Student: The target is peptidyl-prolyl cis-trans isomerase FKBP9 from Bos taurus, specifically its PPIase FKBP-type domain.

Target sequence: GDYLKYHYNASLLDGTLLDSTWNLGKTYNIVLGFGQVVLGMDMGLREMCVGEKRTVIIPPHLGYGEAGVDGEVPGSAVLVFDIELLELV

Starting minibinder: LPKLGPEEYLVIINEEKKRVRFIIFREDGTIPEIEVLISELEEVAKQAPEDIRRAILKFLREYRRRR

The predicted pose of the binder on its target:
């Protein structure tokens, strides 16, 4: 799996912001394919080029499912990630 | 951004290149992918299988509404 460093905004379809790396001034780092992110994100990050900006719309079964994350993500949520890839190693 | 129903597909949008990719999870276990220019989606939808056509048309409706 490739090592990725990226910025993201995560929101619901209605625009409700769930999380943002830009607001915190931090980047998110993961190794692709190691289960560090929801499956939809793991798929959505594939084949990104450095500098690419991408929007990934993730159905619930590829995200947090019907259960969601208590207090953070509602059940059966469609997730919208706006992503900028900064580094690929 | 498009409202997605219980049908299972992933939408990946490259805004700079104006391209969109749909990844459709079918009940028979096949996972077709299409990637097209957003400007070509209406024409592609006319010739697409029903599940892909539905995904494209739903995306276009929401994409145009937000813009």
């Amino acid at each position: 799996g490739d090592y990725l460093k990226y910025h993201y905004n995560a929101s619901l379809l209605d625009g409700t912001l769930l999380d943002s790396t830009w607001n915190l001034g931090k980047t998110y780092n993961i190794v692709l394919g190691f289960g560090q992110v929801v499956l939809g994100m793991d798929m959505g990050l594939r084949e990104m080029c450095v500098g690419e900006k991408r929007t990934v719309i993730i159905p619930p079964h590829l995200g947090y499912g019907e259960a969601g994350v208590d207090g953070e993500v509602p059940g059966s949520a469609v997730l919208v990630f706006d992503i900028e890839l900064l580094e690929l190693v | 951004l498009p409202k997605l129903g219980p049908e299972e597909y992933l939408v990946i949008i490259n805004e700079e290149k104006k391209r969109v990719r749909f990844i459709i999870f079918r009940e028979d276990g096949t996972i077709p992918e299409i990637e097209v220019l957003i400007s070509e989606l209406e024409e592609v939808a006319k010739q697409a299988p029903e599940d892909i056509r539905r995904a494209i048309l739903k995306f276009l409706r929401e994409y145009r509404r937000r813009r």

All structures and outcomes here are computed, not measured in experiments.

The first variant is V11W+R21W. In the binder's first strand, V11 lies against target I57 and shares a backbone hydrogen bond with it. In the second strand, R21 forms a salt bridge with target E47, near the like-charged target R54. What happens?

Tutor: Predicted affinity is far lower than for the start, which remains the running best. The model cannot place this variant reliably. Bulky tryptophan may crowd the interface, but either replacement could be responsible.

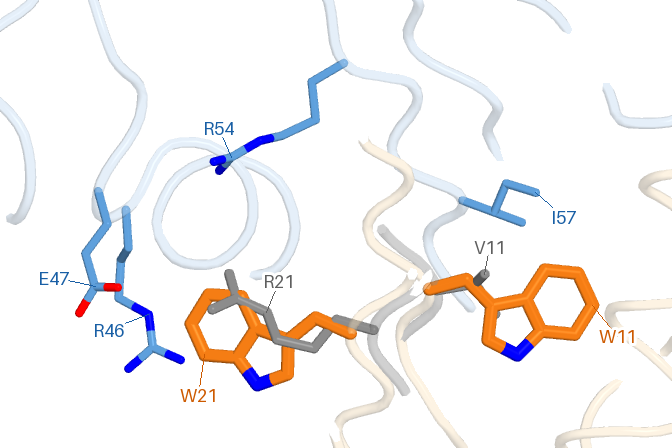
V11W+R21W near target R46, E47, R54 and I57, with old side chains gray, new ones orange and target residues blue. The close-ups each come from a single predicted structure, whose polar contacts are dashed; only those that persist from model to model count as bonds in the text.

Student: What about E8S+R21Q? Binder E8, in the first strand, rests against target H61 and hydrogen-bonds to it, while R21 pairs with target E47.

Tutor: Predicted binding is about the same. S8 only grazes target P59 and H61, and Q21 has no lasting partner. The original polar contacts seem dispensable, perhaps because losing the salt bridge also relieves repulsion from target R54.

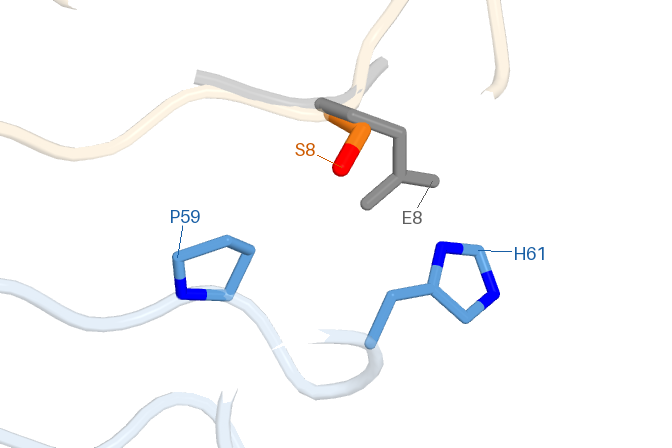
E8S beside target P59 and H61.

Student: In P2M+L10D, loop residue P2 has no regular target contact, while first-strand L10 nestles against target M43, V56 and I58. How does it fare?

Tutor: It is much less likely to bind, by the model, and no dependable arrangement emerges. I suspect L10D, since burying a carboxylate among hydrophobic side chains strips away its water without supplying a partner.

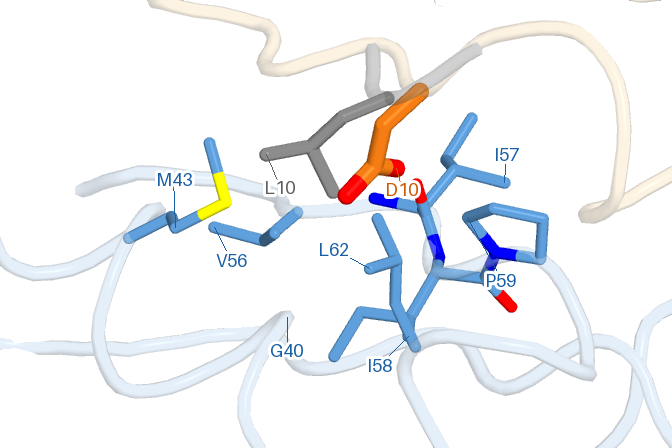
L10D overlaid on the earlier design's pose, near target M43, V56, I58 and L62.

Student: K3M+R21Q changes a loop lysine with no settled target contact, along with the arginine that pairs with target E47. What is the effect?

Tutor: The modelled interface is about as good as before. M3 now leans on target P59, but Q21 lacks the salt bridge and binder L10 loses touch with target V56. These changes may cancel, or each may matter little.

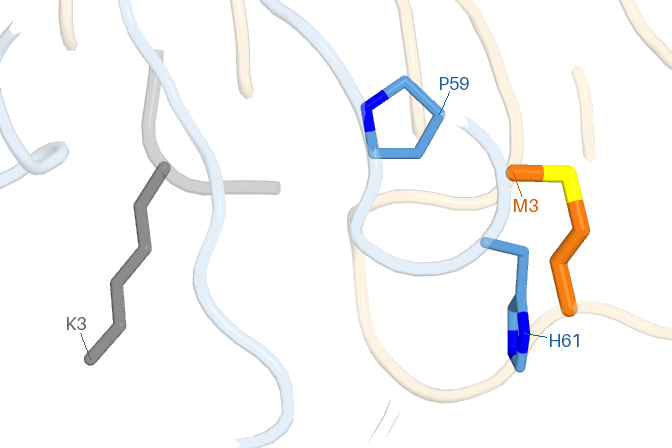
K3M near target P59 and H61, with the old binder overlaid on the new pose.

Student: And L1A, in the loop at the binder's N-terminus, where leucine has no consistent partner on the target?

Tutor: It is expected to make little difference. Alanine also stays free of the target, so this side chain probably contributes little.

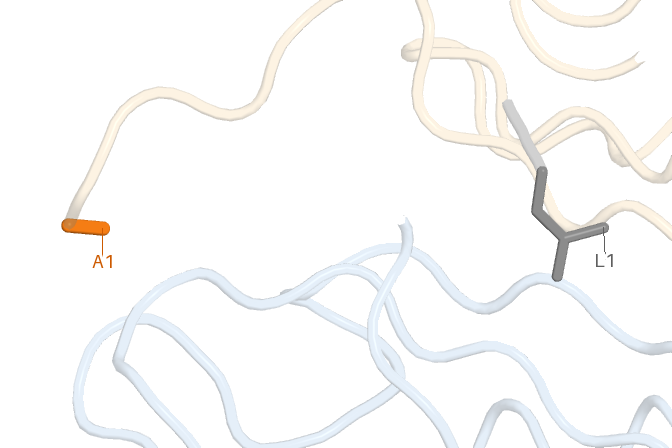
L1A with the old binder overlaid on the new pose and no target residue close enough to draw.

Student: P2M+R66M replaces that unengaged loop proline and an arginine in the second helix that brushes target L13. Does it matter?

Tutor: Predicted affinity is essentially unchanged, and neither methionine holds on to the target. Tolerance of P2M here strengthens the case against L10D in the earlier pair.

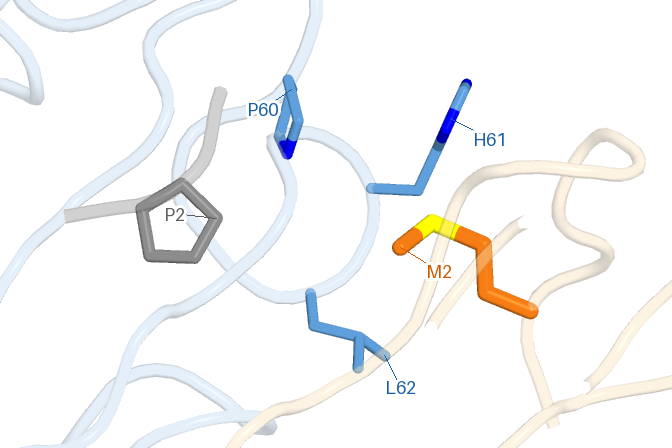
P2M near target P60, H61 and L62, with the old binder overlaid on the new pose.

Student: I12Y+I13Q lies in the first strand. I12 sits against target G44, R54 and V56, while I13 touches target T55 and makes a backbone hydrogen bond with it. What follows?

Tutor: The modelled interface deteriorates sharply, leaving no trustworthy placement. Tyrosine may be too large for the space at position 12, and both replacements remove β-branched residues, which favor strands. Their separate effects are unknown.

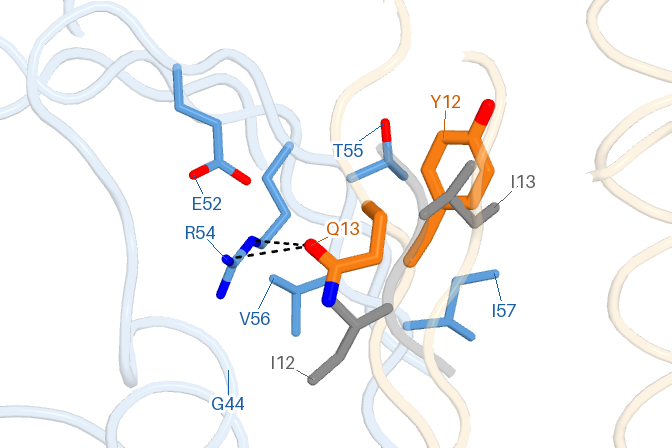
I12Y+I13Q near target G44, R54, T55 and V56.

Student: E27K reverses the charge of a binder loop residue that has no persistent target contact. What does the model say?

Tutor: It is predicted to boost binding, and this variant becomes the running best. K27 has no persistent contact either, so contacts do not explain the gain. Longer-range attraction to a target with a net negative charge is one possibility.

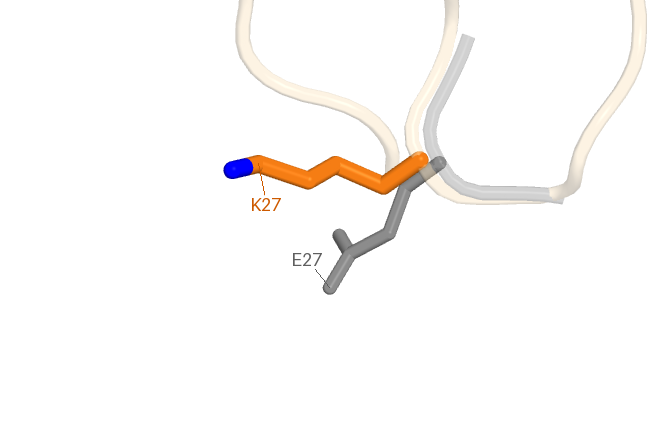
E27K, with no target residue near enough to show.

Student: On top of E27K comes F59Q+R67Q. F59 is in the second helix and R67 in the terminal loop, and neither engages the target steadily. How does it compare?

Tutor: Predicted affinity is much higher, and both replacements carry forward. Q59 meets target T55, while Q67 stays free. Elsewhere in that helix, binder D51 now touches target L13, I52 touches target V78, and A55 touches target I57. Binder I13 stops resting against target T55 but keeps its backbone bond.

Exchanging the bulky ring for glutamine may let the helix settle onto the target, although this pair does not isolate F59Q.

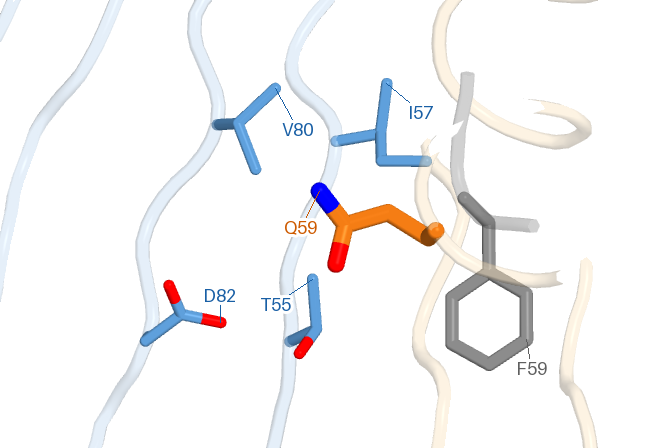
F59Q near target T55, I57, V80 and D82, with the old binder overlaid on the new pose.

Student: What about I13S alone? Binder I13 now has just its backbone hydrogen bond to target T55.

Tutor: That is expected to hurt, so isoleucine stays. Serine makes the same bond, which leaves the loss unexplained by contacts. Isoleucine may be better at holding the strand in shape or supporting the binder's fold.

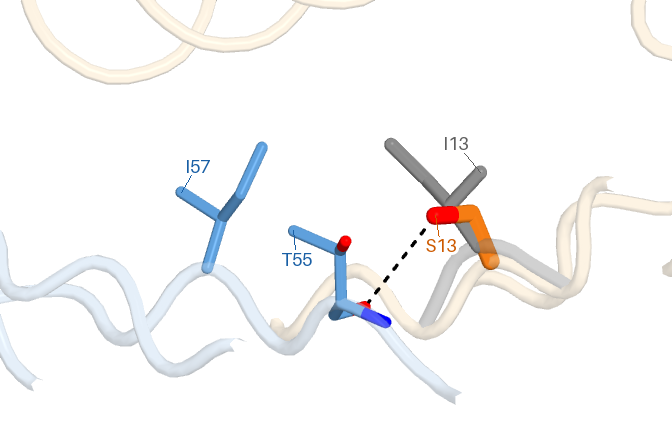
I13S beside target T55 and I57.

Student: V11F+Q59V changes the strand valine paired with target I57 and the helix glutamine lying against target T55. What is predicted?

Tutor: By the model, it is less likely to bind than the running best. F11 keeps the backbone bond and packing with target I57, and V59 touches I57 instead of T55. The binder shifts: its I13 regains packing with target T55, and its E15 meets target K53 and forms a backbone bond there. However, binder L10 loses target V56 and L62, and binder D51 loses target L13. The added strand pairing apparently fails to compensate.

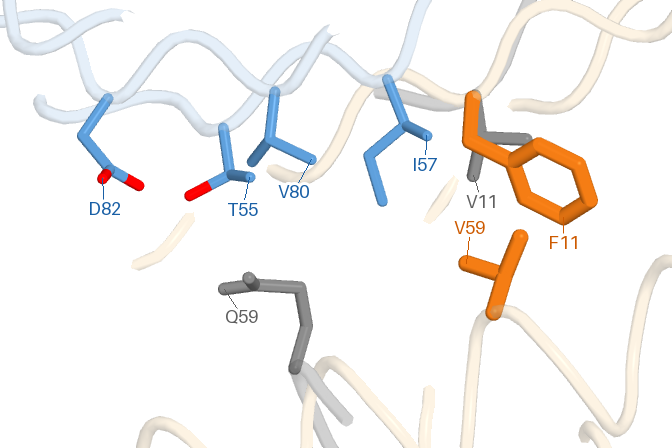
V11F+Q59V near target T55, I57, V80 and D82.

Student: And V11I+I13D, at the strand positions whose backbones pair with target I57 and T55?

Tutor: It is predicted to diminish binding greatly. Both backbone bonds survive, I11 still lies against target I57, and binder Q59 reaches that residue too. Yet binder L10, D51 and I52 lose target L13, L62 and V78 between them. Aspartate is the likelier culprit, being charged and a poor strand former, though V11I may contribute.

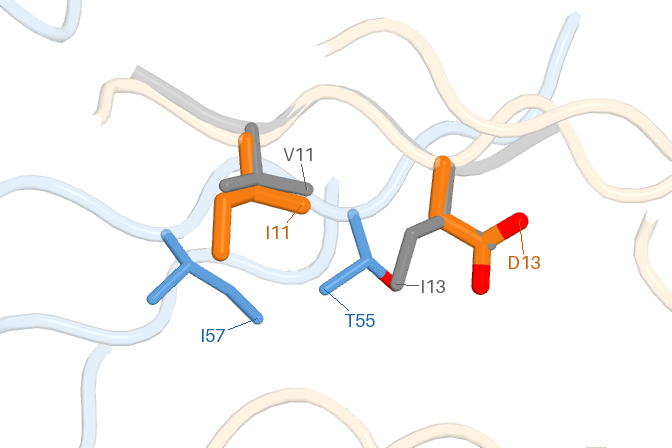
V11I+I13D beside target T55 and I57.

Student: E7G+I34V alters a loop glutamate and a third-strand isoleucine, neither in regular contact with the target. How does that turn out?

Tutor: The modelled interface improves, making this the running best. Neither new residue engages the target, though binder D51 gains contact with target V78 and binder L10 loses target L62. Those contacts offer no clear explanation. A more flexible loop, less negative charge or altered internal packing could each play a part.

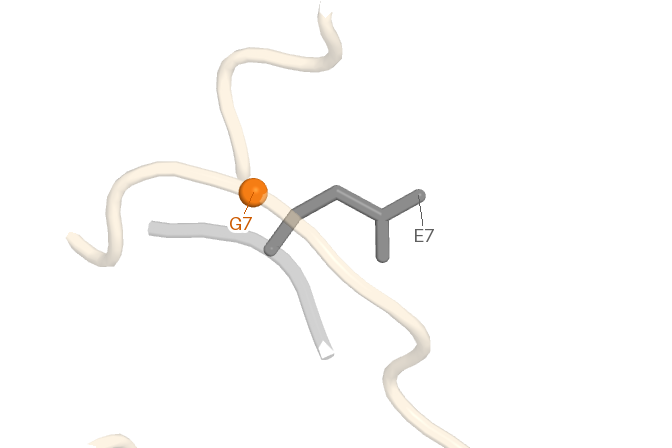
E7G, with no target residue within drawing distance.

Student: A55V+K58P is in the second helix, where A55 rests on target I57 and K58 skims target L13 and G15. What does it do?

Tutor: It is expected to hurt badly. Neither new residue maintains a target contact. Binder I12 also loses target V56, D51 loses target V78, and I52 loses target P59, although I13 gains packing with target T55. Proline probably disrupts the helix, and valine may fit poorly where alanine sat.

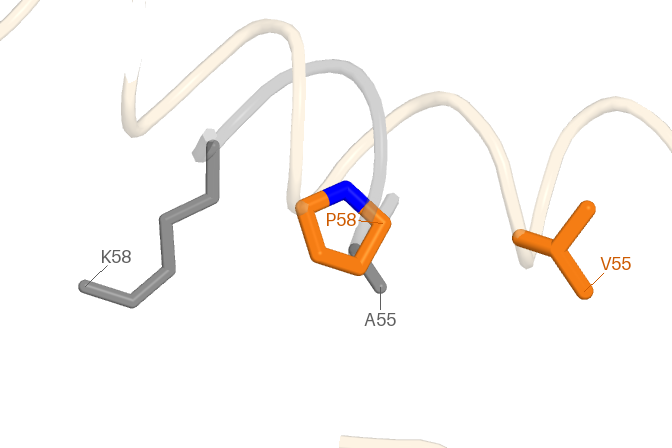
A55V+K58P with the old binder overlaid on the new pose and no target residue close enough to draw.

Student: What of I23K in the second strand? In the running best, I23 makes only glancing contact with target M43.

Tutor: Predicted affinity holds about level, and the running best keeps I23. Lysine grazes target M43 in the same way, suggesting a peripheral position where its charge can stay in water.

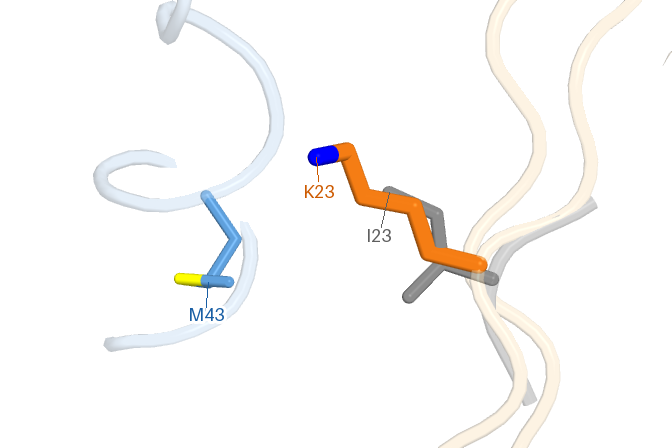
I23K beside target M43.

Student: I13H+K58I replaces the strand residue bonded to target T55 and the helix lysine that lightly touches target L13 and G15. What is the result?

Tutor: The variant is far less likely to bind, by the model. H13 keeps the backbone bond and also leans on target T55, while binder I58 has no stable partner. Binder I12 loses target V56, and D51 loses target V78. This fits a preference for isoleucine at position 13, but removing K58 may matter too.

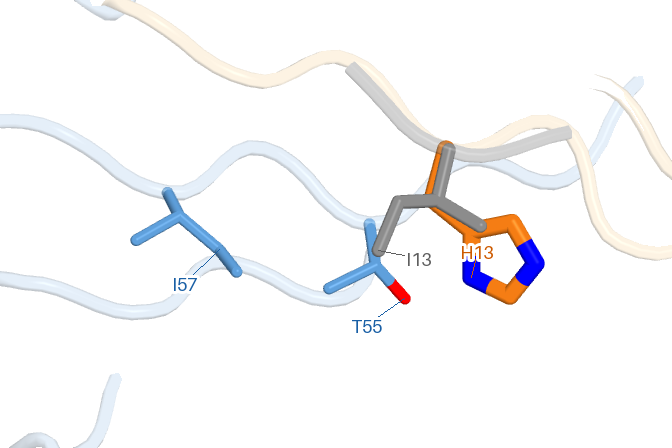
I13H beside target T55 and I57.

Student: And Q59G, at the helix position that rests against target T55?

Tutor: Predicted affinity is much lower. Glycine loses that contact and the binder shifts, with D51 leaving target V78 and I52 leaving target P59 and V78. Binder L4, I13 and I23 gain packing with target H61, T55 and M43, respectively. Glutamine probably helps seat the helix, whereas glycine has no side chain to offer and tends to loosen helices.

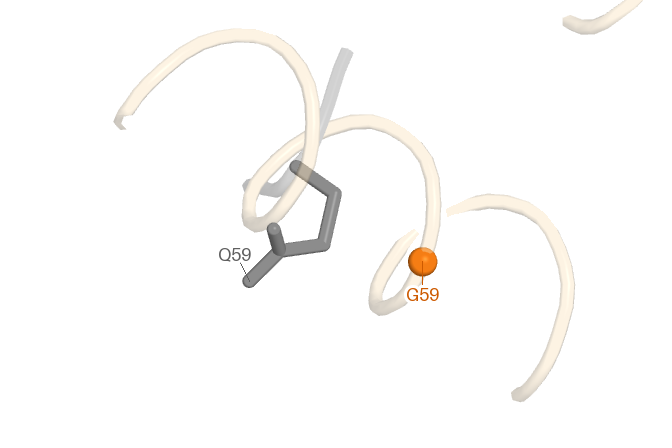
Q59G with the old binder overlaid on the new pose and no target residue near enough to show.

Student: Which design comes out best overall?

Tutor: The one carrying E7G+E27K+I34V+F59Q+R67Q. Its predicted binding is far better than the start's, and its interface is modelled with confidence.

Final sequence: LPKLGPGEYLVIINEEKKRVRFIIFRKDGTIPEVEVLISELEEVAKQAPEDIRRAILKQLREYRRRQ

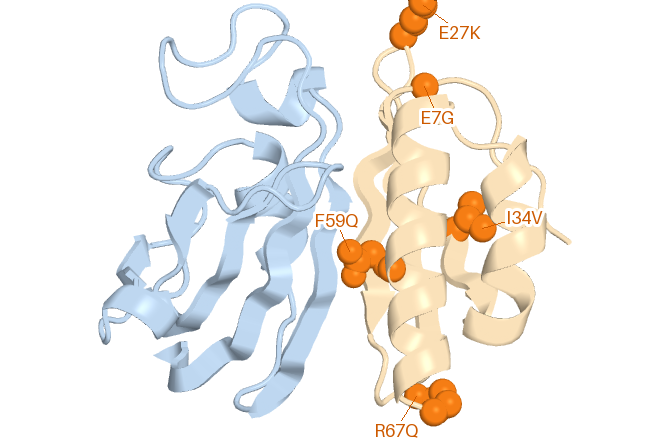
The whole final complex, with the target pale blue, the binder pale orange and side chains that differ from the start as orange spheres.

Student: So what does this target want from a binder?

Tutor: The predictions favor a strand whose backbone pairs with target I57 and T55 through binder positions 11 and 13, with valine and isoleucine there in the best design. Around that pairing they favor hydrophobic side chains: L10 against target G40, M43, V56 and I58, and I12 against target G44, R54 and V56. Binder F25 covers target M43 and L62, and N14 hydrogen-bonds to target E52, though neither is varied here. The polar contacts of binder E8 and R21 appear more negotiable.

They also favor an intact second helix lying on the target, with D51 and I52 at target V78, small A55 at target I57, and glutamine at position 59 against target T55. Both variants that remove a loop glutamate improve, for uncertain reasons.

The clearest things to avoid are serine at binder position 13 and glycine at 59. Paired replacements also argue, less directly, against a charge at 10, large aromatics at 11 or 12, other polar residues at 13, and proline within the helix.